# Substitutions in a minibinder directed at a Waddliaceae acetyltransferase

A leucine on a helix, flanked in sequence by a serine and an arginine, is the most distinctive residue of this largely polar site. It belongs to the target, a GCN5-related N-acetyltransferase from Waddliaceae, against which a 71-residue minibinder was varied. Every structure was predicted and every outcome inferred from those predictions; nothing was measured.

Target sequence: MAENMQLKFKRLDNSIECIGFDCGEEALNKFLSLRALTEMSQRLSVTTVALDQRTASIIGFYSISPTQIAKESLSKREGRGVPYDLVPGIRIGRLAISKKYQGKGFGAKLLRHALQKCLKISEEFGGRVVVVDAKNEMVAAFYERYGFKSIKDDPLVFVLKVSTLVKIENKGDTI

Starting binder: MEEVIDLDDIEEVIDAVYIPSEGESLGLVKIKGKIRIAIFSEGELYYDPDDKKQEELLKYFKKVKKEAAKQ

Computed backbone of the complex, before any changes:
């Protein structure tokens, strides 16, 4: 369960100190310190950080980018009504929690914020599905709790229809 | 000659600076046991293994880092 501390979500910018962030995965640590801002300037991805309001420490971050998924890789329900071979989507390509904050429910808060962002993007730009990558079974189980399901031809790639998020918002539930 | 690398080639990121006017980042990193300035620009991560170039890049890194701190 998440701590009751107040989080501040913010698009990454040059004022945020990223050196010292450690989620236990060096590829993700290095992405944040070396690549995230440049990728944003080149429109390759957009990174959002969650900050501890008291200390300005980075609790976690996620990155999103546009993507496409082959319709044949989706279930019939997921692909129904799409007249294209490639289904437009929004990828949450990276999601990381600092070691200092792991095991406290912040992963769920970060994912919920990312999904709400994906919903707003879909309303303005399109995107039928949200796509995530699960490197291992623990990460896969995390996403499955939120309704993500693996695609037919890649057990490491998971999708969630944006229409599912709309139904949750219309009921007033929190993701 | 500049050498294109992956993040996995970087043993440690010691410091970094994003340069808005160039749309690129410089990293003070450890590669193959040595401290180097690596550049992330236009979707590629690379460094120049030449020691003289690295001396010039380190001076540039320090200058840019100092200027960024004034902002």
């Amino acid at each position: 369960m998440a701590e009751n501390m107040q989080l501040k979500f913010k698009r990454l910018d040059n004022s945020i100190e990223c050196i010292g962030f450690d989620c236990g995965e060096e590829a993700l640590n290095k992405f944040l310190s070396l690549r995230a801002l440049t990728e944003m300037s080149q429109r390759l991805s957009v990174t959002t950080v969650a900050l501890d309001q008291r200390t300005a420490s980075i609790i976690g971050f996620y990155s999103i980018s546009p993507t496409q998924i082959a319709k044949e890789s989706l279930s019939k329900r997921e692909g129904r009504g799409v007249p294209y071979d490639l289904v437009p989507g929004i990828r949450i390509g990276r999601l990381a929690i600092s070691k200092k904050y792991q095991g406290k429910g912040f992963g769920a808060k970060l994912l919920r914020h990312a999904l709400q962002k994906c919903l707003k993007i879909s309303e303005e730009f399109g995107g039928r599905v949200v796509v995530v990558d699960a490197k291992n079974e623990m990460v896969a189980a995390f996403y499955e709790r939120y309704g993500f399901k693996s695609i037919k031809d890649d057990p490491l790639v998971f999708v969630l229809k944006v229409s599912t998020l709309v139904k949750i918002e219309n009921k007033g539930d929190t993701i | 000659m500049e050498e294109v690398i992956d993040l996995d080639d970087i043993e440690e990121v010691i410091d970094a600076v994003y340069i808005p006017s160039e749309g690129e980042s410089l990293g003070l990193v450890k590669i193959k046991g040595k401290i180097r300035i690596a550049i992330f620009s236009e979707g590629e991560l690379y460094y120049d293994p030449d020691d003289k170039k690295q001396e010039e890049l380190l001076k540039y890194f320090k200058k840019v880092k100092k200027e960024a701190a004034k902002q």

The site comprised the target's helical residues Ala27, Lys30, Ser33, Leu34, Arg35, Leu37, Thr38, Glu39, Ser41 and Gln42, with Asn14, Glu17 and Ile19 in loops. The binder met it with strands and loops. Each mutant was compared with the parent sequence, the best design up to that point.

## Tyr18Phe/Phe40Tyr/Lys66Ala

Binder Tyr18, on the second strand, made a backbone hydrogen bond to target Asn14 and lay against Asn14, Leu37 and Thr38. Binder Phe40, on the fourth strand, covered target Arg35, Thr38 and Glu39, while helical Lys66 had no lasting contact. When the substitutions were modeled, the complex was stabilized, and this mutant became the parent sequence.

Phe18 kept the earlier contacts and added target Ser41. Tyr40 left target Glu39 but hydrogen-bonded to Arg35, and Ala66 stayed clear. A hydroxyl may be more useful among charged side chains than beside a leucine, although the contributions were not separated.

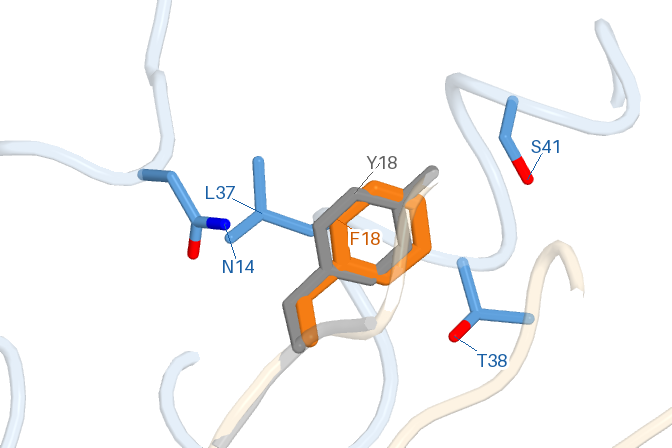
Tyr18Phe with target Asn14, Leu37, Thr38 and Ser41; the old side chain is gray, the new one orange and the target's residues blue. Dashes in these pictures mark polar contacts in a single prediction; the text counts only contacts that most of the models share.

## Phe18Tyr/Tyr40Phe/Lys65Arg

Binder Phe18 reached target Ser41, Tyr40 bonded to target Arg35, and helical Lys65 had no regular partner. Given these substitutions, predicted binding dropped. No reliable placement emerged, so contacts could not be assessed, but reversing both aromatic changes was a plausible cause.

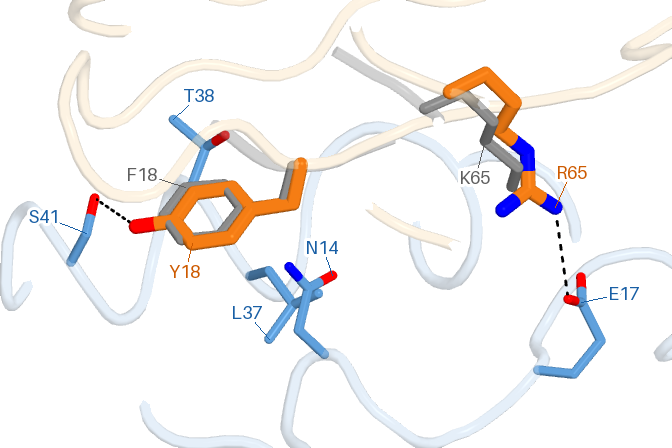
Phe18Tyr and Lys65Arg with target Asn14, Glu17, Leu37, Thr38 and Ser41.

## Ile10Val/Phe18Tyr/Tyr40Phe

The same aromatic reversals accompanied shortening of binder Ile10, a loop residue that rested on target Lys30 and bonded to it through the backbone. In this mutant, predicted recognition was poorer than in the parent sequence.

Val10 preserved both interactions. Tyr18 lost target Ser41, and Phe40 regained target Glu39 but lost the Arg35 hydrogen bond. Together, these mutants suggested that the Phe18/Tyr40 pairing mattered, without showing which member mattered more.

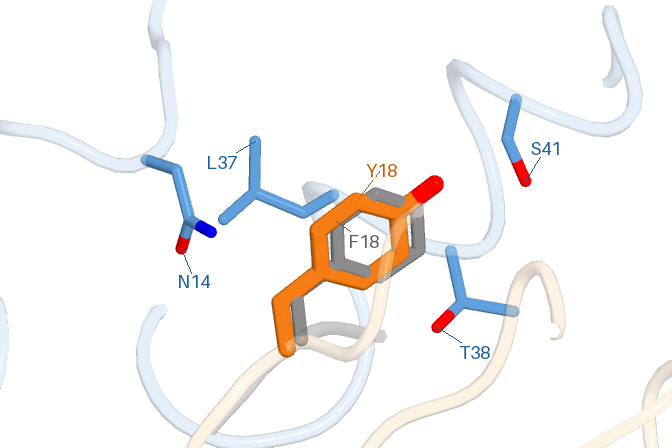
Phe18Tyr with target Asn14, Leu37, Thr38 and Ser41.

## Glu24Met/Ser25Thr/Leu45Phe

On the binder's third strand, Glu24 grazed target Thr38, and Ser25 hydrogen-bonded to it through backbone and side chain. Binder Leu45, on the fifth strand, made no lasting contact. With these substitutions, affinity was expected to increase, and all were carried forward.

Thr25 retained the bonds and also pressed against target Leu34. Phe45 reached target Leu34 and Arg35, while Met24 remained marginal. The added methyl group and aromatic ring probably helped shield the leucine from water.

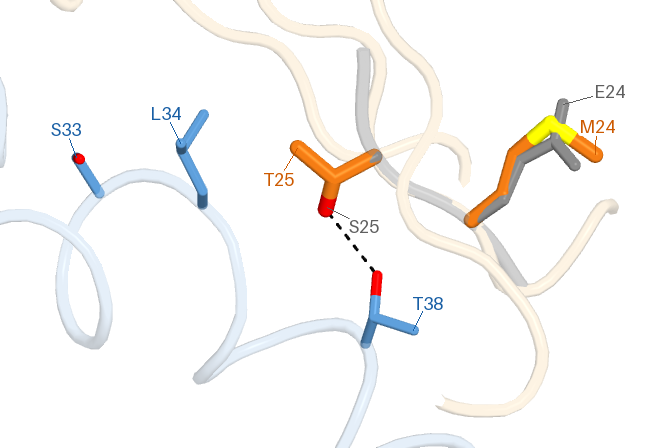
Ser25Thr and Glu24Met with target Ser33, Leu34 and Thr38.

## Leu7Gln/Phe18Leu/Thr25Phe

Binder Leu7, in a loop, lay against target Lys30 and made a backbone bond to it. Phe18 covered target Leu37 and its neighbors, and Thr25 bridged target Leu34 and Thr38. The combination was likely a severe setback, and it yielded no dependable model of the complex. Phenylalanine at 25 could not supply the hydroxyl bond and may have crowded the helix; losing the ring at 18 may also have contributed.

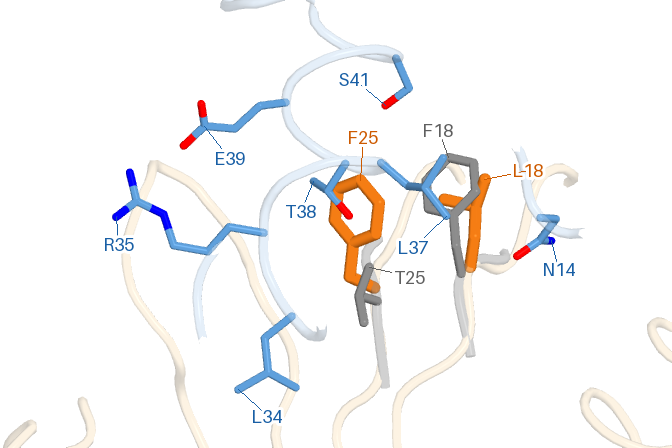
Phe18Leu and Thr25Phe, laid onto the earlier design's pose, with target Asn14, Leu34, Leu37 and Thr38.

## Val13Asn/Ile14Val/Tyr40Phe

On the binder's second strand, Val13 touched target Leu34 and Ile14 brushed target Ile19. Tyr40 now hydrogen-bonded to both target Arg35 and Glu39. Introducing these substitutions sharply lowered predicted affinity.

Phe40 only skimmed target Leu34 and Thr38, and Val14 remained peripheral. Asn13 stayed on Leu34 and bonded to target Ser33, and binder Lys65 gained a salt bridge to target Glu17. These additions apparently could not offset the lost tyrosine contacts or a polar amide beside the leucine.

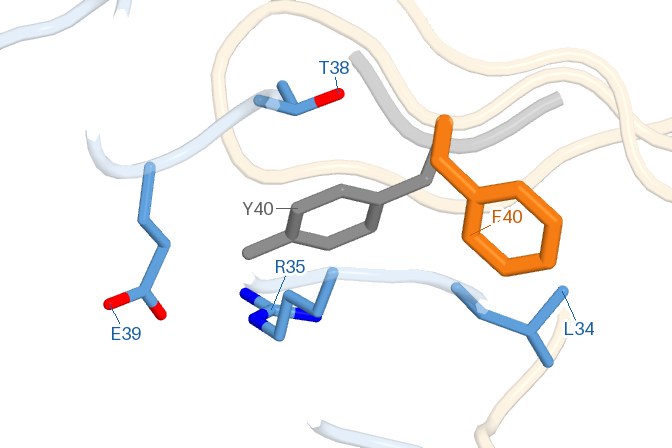
Tyr40Phe with target Leu34, Arg35, Thr38 and Glu39.

## Leu7Phe/Tyr40Met/Phe45Ile

Binder Leu7 contacted target Lys30, Tyr40 spanned target Arg35, Thr38 and Glu39, and Phe45 covered target Leu34 and Arg35. When this mutant was modeled, the complex was destabilized.

Phe7 extended onto target Leu34 and Arg35, while binder Val13 gained target Lys30 and binder Val29 gained Leu34. However, Met40 touched only Leu34, and Ile45 lost contact. Extra nonpolar packing seemed a poor replacement for the original rings and the tyrosine's hydrogen bonds.

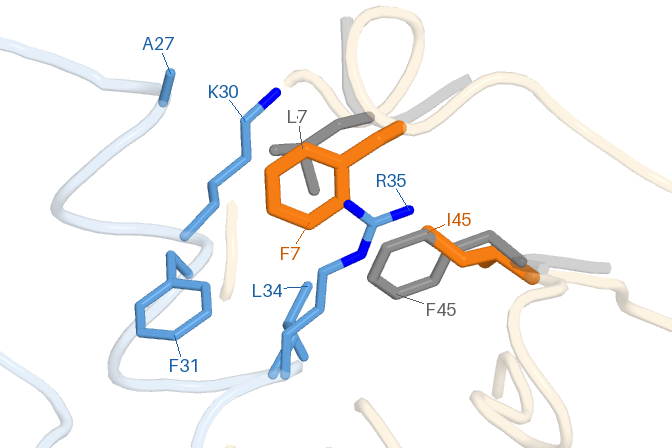
Leu7Phe and Phe45Ile with target Lys30, Leu34 and Arg35.

## Glu2Ile/Leu7Glu/Ala16Ser

Binder Glu2 lay in a loop without a partner, Leu7 rested on target Lys30, and Ala16, on the second strand, lightly touched target Ile19, Ser33 and Leu34. Given these substitutions, computed binding rose, and the mutant became the parent sequence.

Glu7 kept the Lys30 interactions and formed a salt bridge with target Arg35. Ser16 hydrogen-bonded to the backbone of target Ser33, while Ile2 made no contact. Glutamate plausibly suited this basic patch because its methylenes could pack on the lysine while its carboxylate reached the arginine, though Ser16 may have shared the credit.

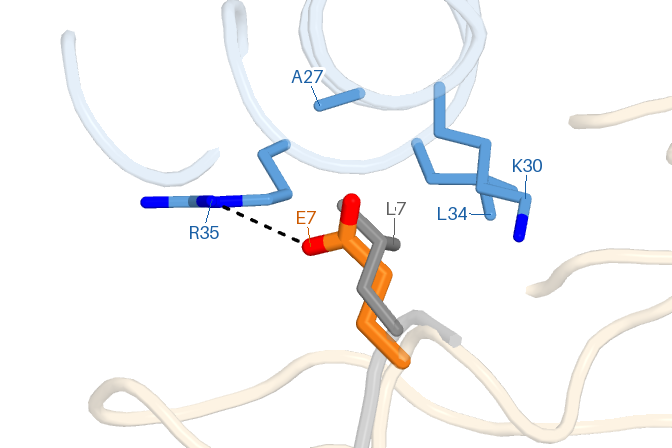
Leu7Glu with target Ala27, Lys30, Leu34 and Arg35.

## Phe18Leu/Pro20Ala/Tyr40Glu

Binder Phe18 lay across target Asn14, Leu37, Thr38 and Ser41, and loop residue Pro20 brushed Asn14. Tyr40 still covered its patch, now bonding only to target Glu39. Predicted recognition was far poorer than in the parent sequence, and no trustworthy pose was obtained. Both rings had gone, and a carboxylate at 40 may have been repelled by Glu39.

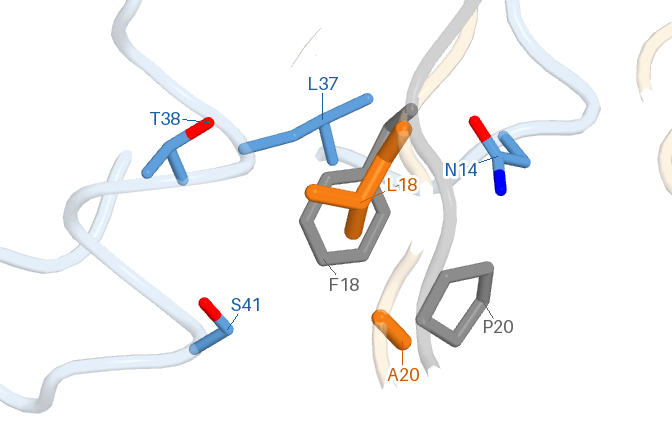
Phe18Leu and Pro20Ala with target Asn14, Leu37, Thr38 and Ser41.

## Glu7Ile/Ile10Tyr/Phe18Gly

Binder Glu7 and Ile10 both held target Lys30, Glu7 also paired with target Arg35, and Phe18 covered target Leu37. With these substitutions, affinity was expected to decrease greatly. The binder's position was left uncertain. Isoleucine could not form the salt bridge, and glycine offered no side chain for packing, so separate anchors were probably weakened together.

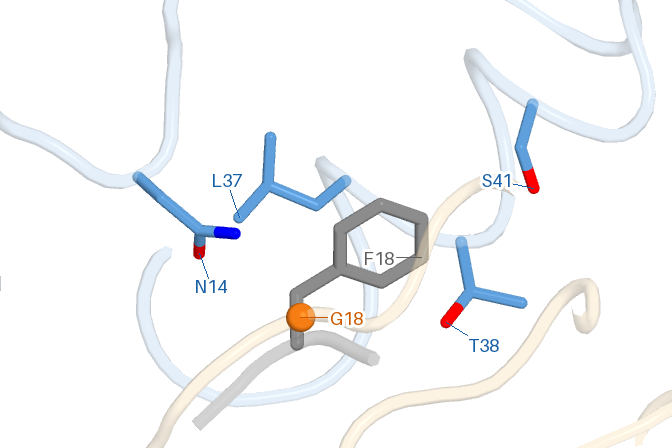
Phe18Gly with target Asn14, Leu37, Thr38 and Ser41.

## Glu7Asp/Phe18Val/Glu42Tyr

Alongside the salt-bridging Glu7 and the broadly packed Phe18, this mutant altered binder Glu42, a loop residue that grazed target Gln42. It was likely a major setback.

Asp7 kept only the backbone bond to target Lys30, and Val18 touched only target Leu37; both were apparently too short. Tyr42 lay against target Gln42, binder Gly23 and Met24 gained backbone bonds, and binder Asp15 no longer sat near the like charge of target Glu17, but these changes did not compensate.

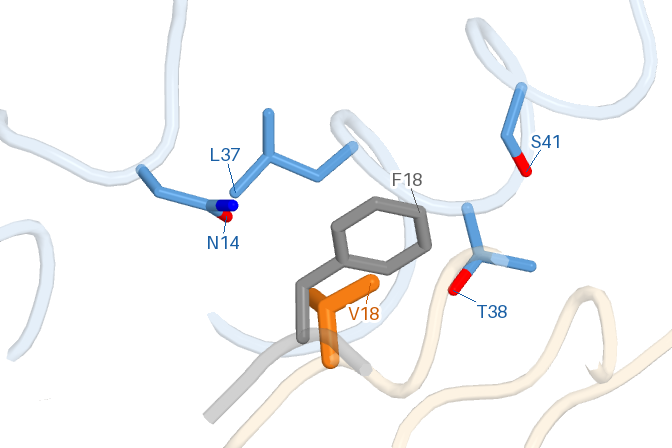
Phe18Val with target Asn14, Leu37, Thr38 and Ser41.

## Ser16Met/Phe18Leu/Ala68Tyr

Binder Ser16 bonded to the backbone of target Ser33, Phe18 lay on target Leu37 and its neighbors, and helical Ala68 just reached target Asn14. Introducing these substitutions greatly lowered predicted affinity and left no credible pose. Methionine lacked the hydroxyl and may have been too bulky. Every mutant containing Leu18 had fared similarly, though always with other substitutions present.

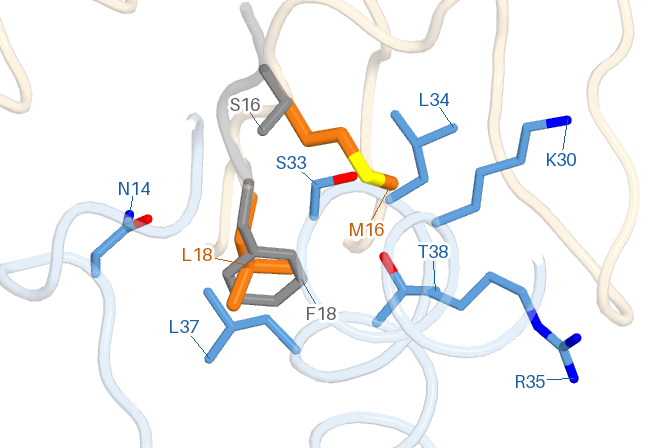
Phe18Leu and Ser16Met, laid onto the earlier design's pose, with target Asn14, Ser33, Leu34 and Leu37.

## Val13Leu/Tyr40His/Ala68Glu

Binder Val13 touched target Leu34, Tyr40 bonded to target Glu39, and Ala68 bordered target Asn14. When this mutant was modeled, the complex was strongly destabilized, and its arrangement was uncertain. Histidine may have lacked tyrosine's reach, but the other substitutions could equally have been responsible.

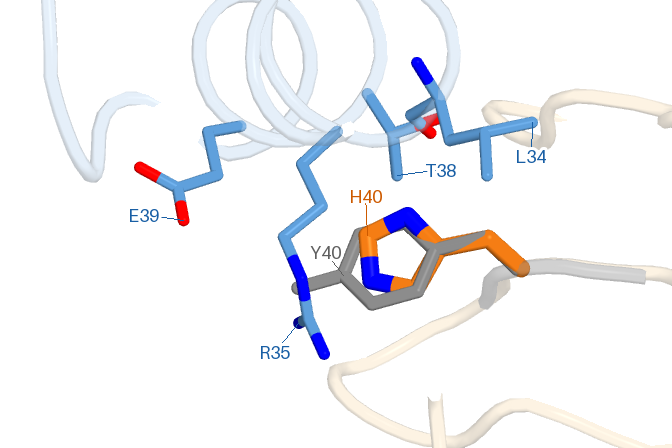
Tyr40His with target Leu34, Arg35, Thr38 and Glu39.

## Asp15Ser/Ala38Val/Glu42Asn

Binder Asp15, on the second strand, sat near the similarly charged target Glu17. Binder Ala38, on the fourth strand, had no partner, and Glu42 grazed target Gln42. Given these substitutions, predicted binding rose, and all were retained.

Ser15 lightly touched target Ile19, Asn42 hydrogen-bonded to Gln42, and Val38 made no contact. Relief of charge repulsion and the pairing of amides were both plausible explanations.

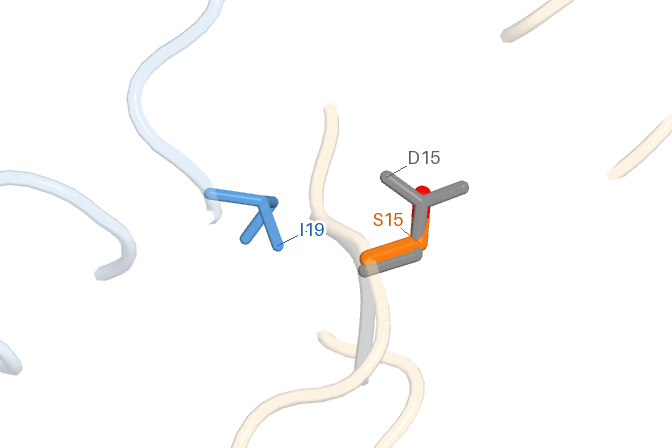
Asp15Ser with target Ile19.

## Asp9Glu/Ile14Leu/Lys70Arg

Binder Asp9, in a loop, and helical Lys70 had no lasting contacts, while Ile14 brushed target Ile19. Predicted recognition was about equal to that of the parent sequence, which was kept. Contacts at these positions were unchanged, as might be expected of conservative substitutions at or beyond the interface's edge.

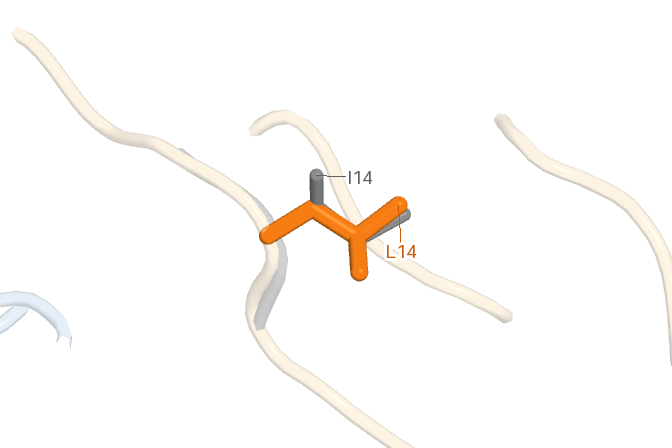
Ile14Leu, with no target residue close enough to be drawn.

## Lys30Arg/Ile35Pro/Val64Ala

The binder's own Lys30 and Ile35, on strands, and helical Val64 had no regular target partners. With these substitutions, affinity was expected to stay roughly level, and the parent sequence stood. The new residues also stayed clear, which probably explained the tolerance. Elsewhere, binder Val29 gained packing on target Leu34, while Phe18 lost its packing on target Asn14.

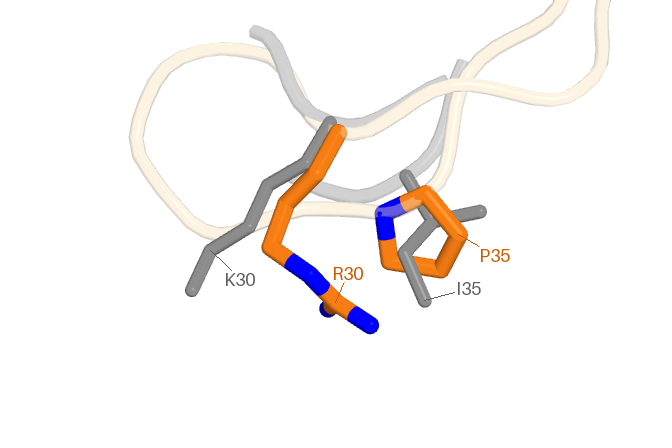
Lys30Arg and Ile35Pro, with no target residue close enough to be drawn.

## Glu7Asp/Tyr40Arg/Lys65Arg

Binder Glu7 paired with target Arg35, Tyr40 covered that arginine and bonded to target Glu39, and Lys65 grazed target Glu17. The combination was likely a large setback and gave no reliable pose. Aspartate may again have fallen short of Arg35, while arginine at 40 may have been repelled by it.

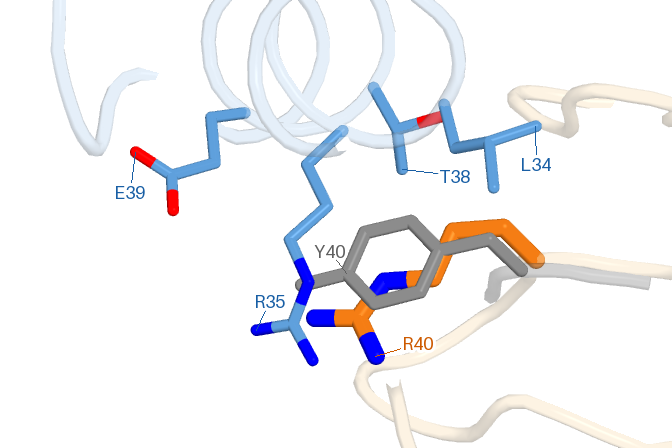
Tyr40Arg with target Leu34, Arg35, Thr38 and Glu39.

## The resulting design

The best design combined Tyr18Phe/Phe40Tyr/Lys66Ala, Glu24Met/Ser25Thr/Leu45Phe, Glu2Ile/Leu7Glu/Ala16Ser and Asp15Ser/Ala38Val/Glu42Asn. Its interface was modeled with confidence, and its predicted binding was far better than that of the starting binder.

Final binder: MIEVIDEDDIEEVISSVFIPSEGMTLGLVKIKGKIRIVIYSNGEFYYDPDDKKQEELLKYFKKVKAEAAKQ

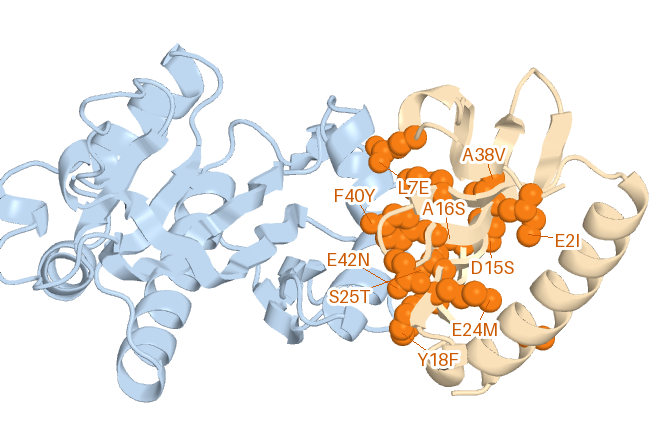
The final complex, with the target pale blue, the binder pale orange and side chains that differ from the start as orange spheres.

## What the target wants from a binder

The predictions favored nonpolar cover for the target's leucines, surrounded by polar partners of suitable length. Binder Val13, Thr25 and Phe45 gathered around target Leu34, and Phe18 spanned target Asn14, Leu37, Thr38 and Ser41. Tyr40 supplied a ring over target Arg35 and Thr38 and a hydrogen bond to Glu39.

Binder Glu7 and Ile10 held target Lys30 through packing and backbone bonds, with the glutamate long enough to reach target Arg35. Small hydroxyl-bearing residues suited binder positions 16 and 25, facing target Ser33 and Thr38, and a neutral amide at 42 suited target Gln42.

The predictions disfavored mutants that replaced Phe18 or Tyr40, shortened Glu7, or put bulky residues at 16 or 25. They also hinted that an acid near target Glu17 is best avoided. Because substitutions always came in groups, these preferences remain inferences, best supported at binder positions 18 and 40.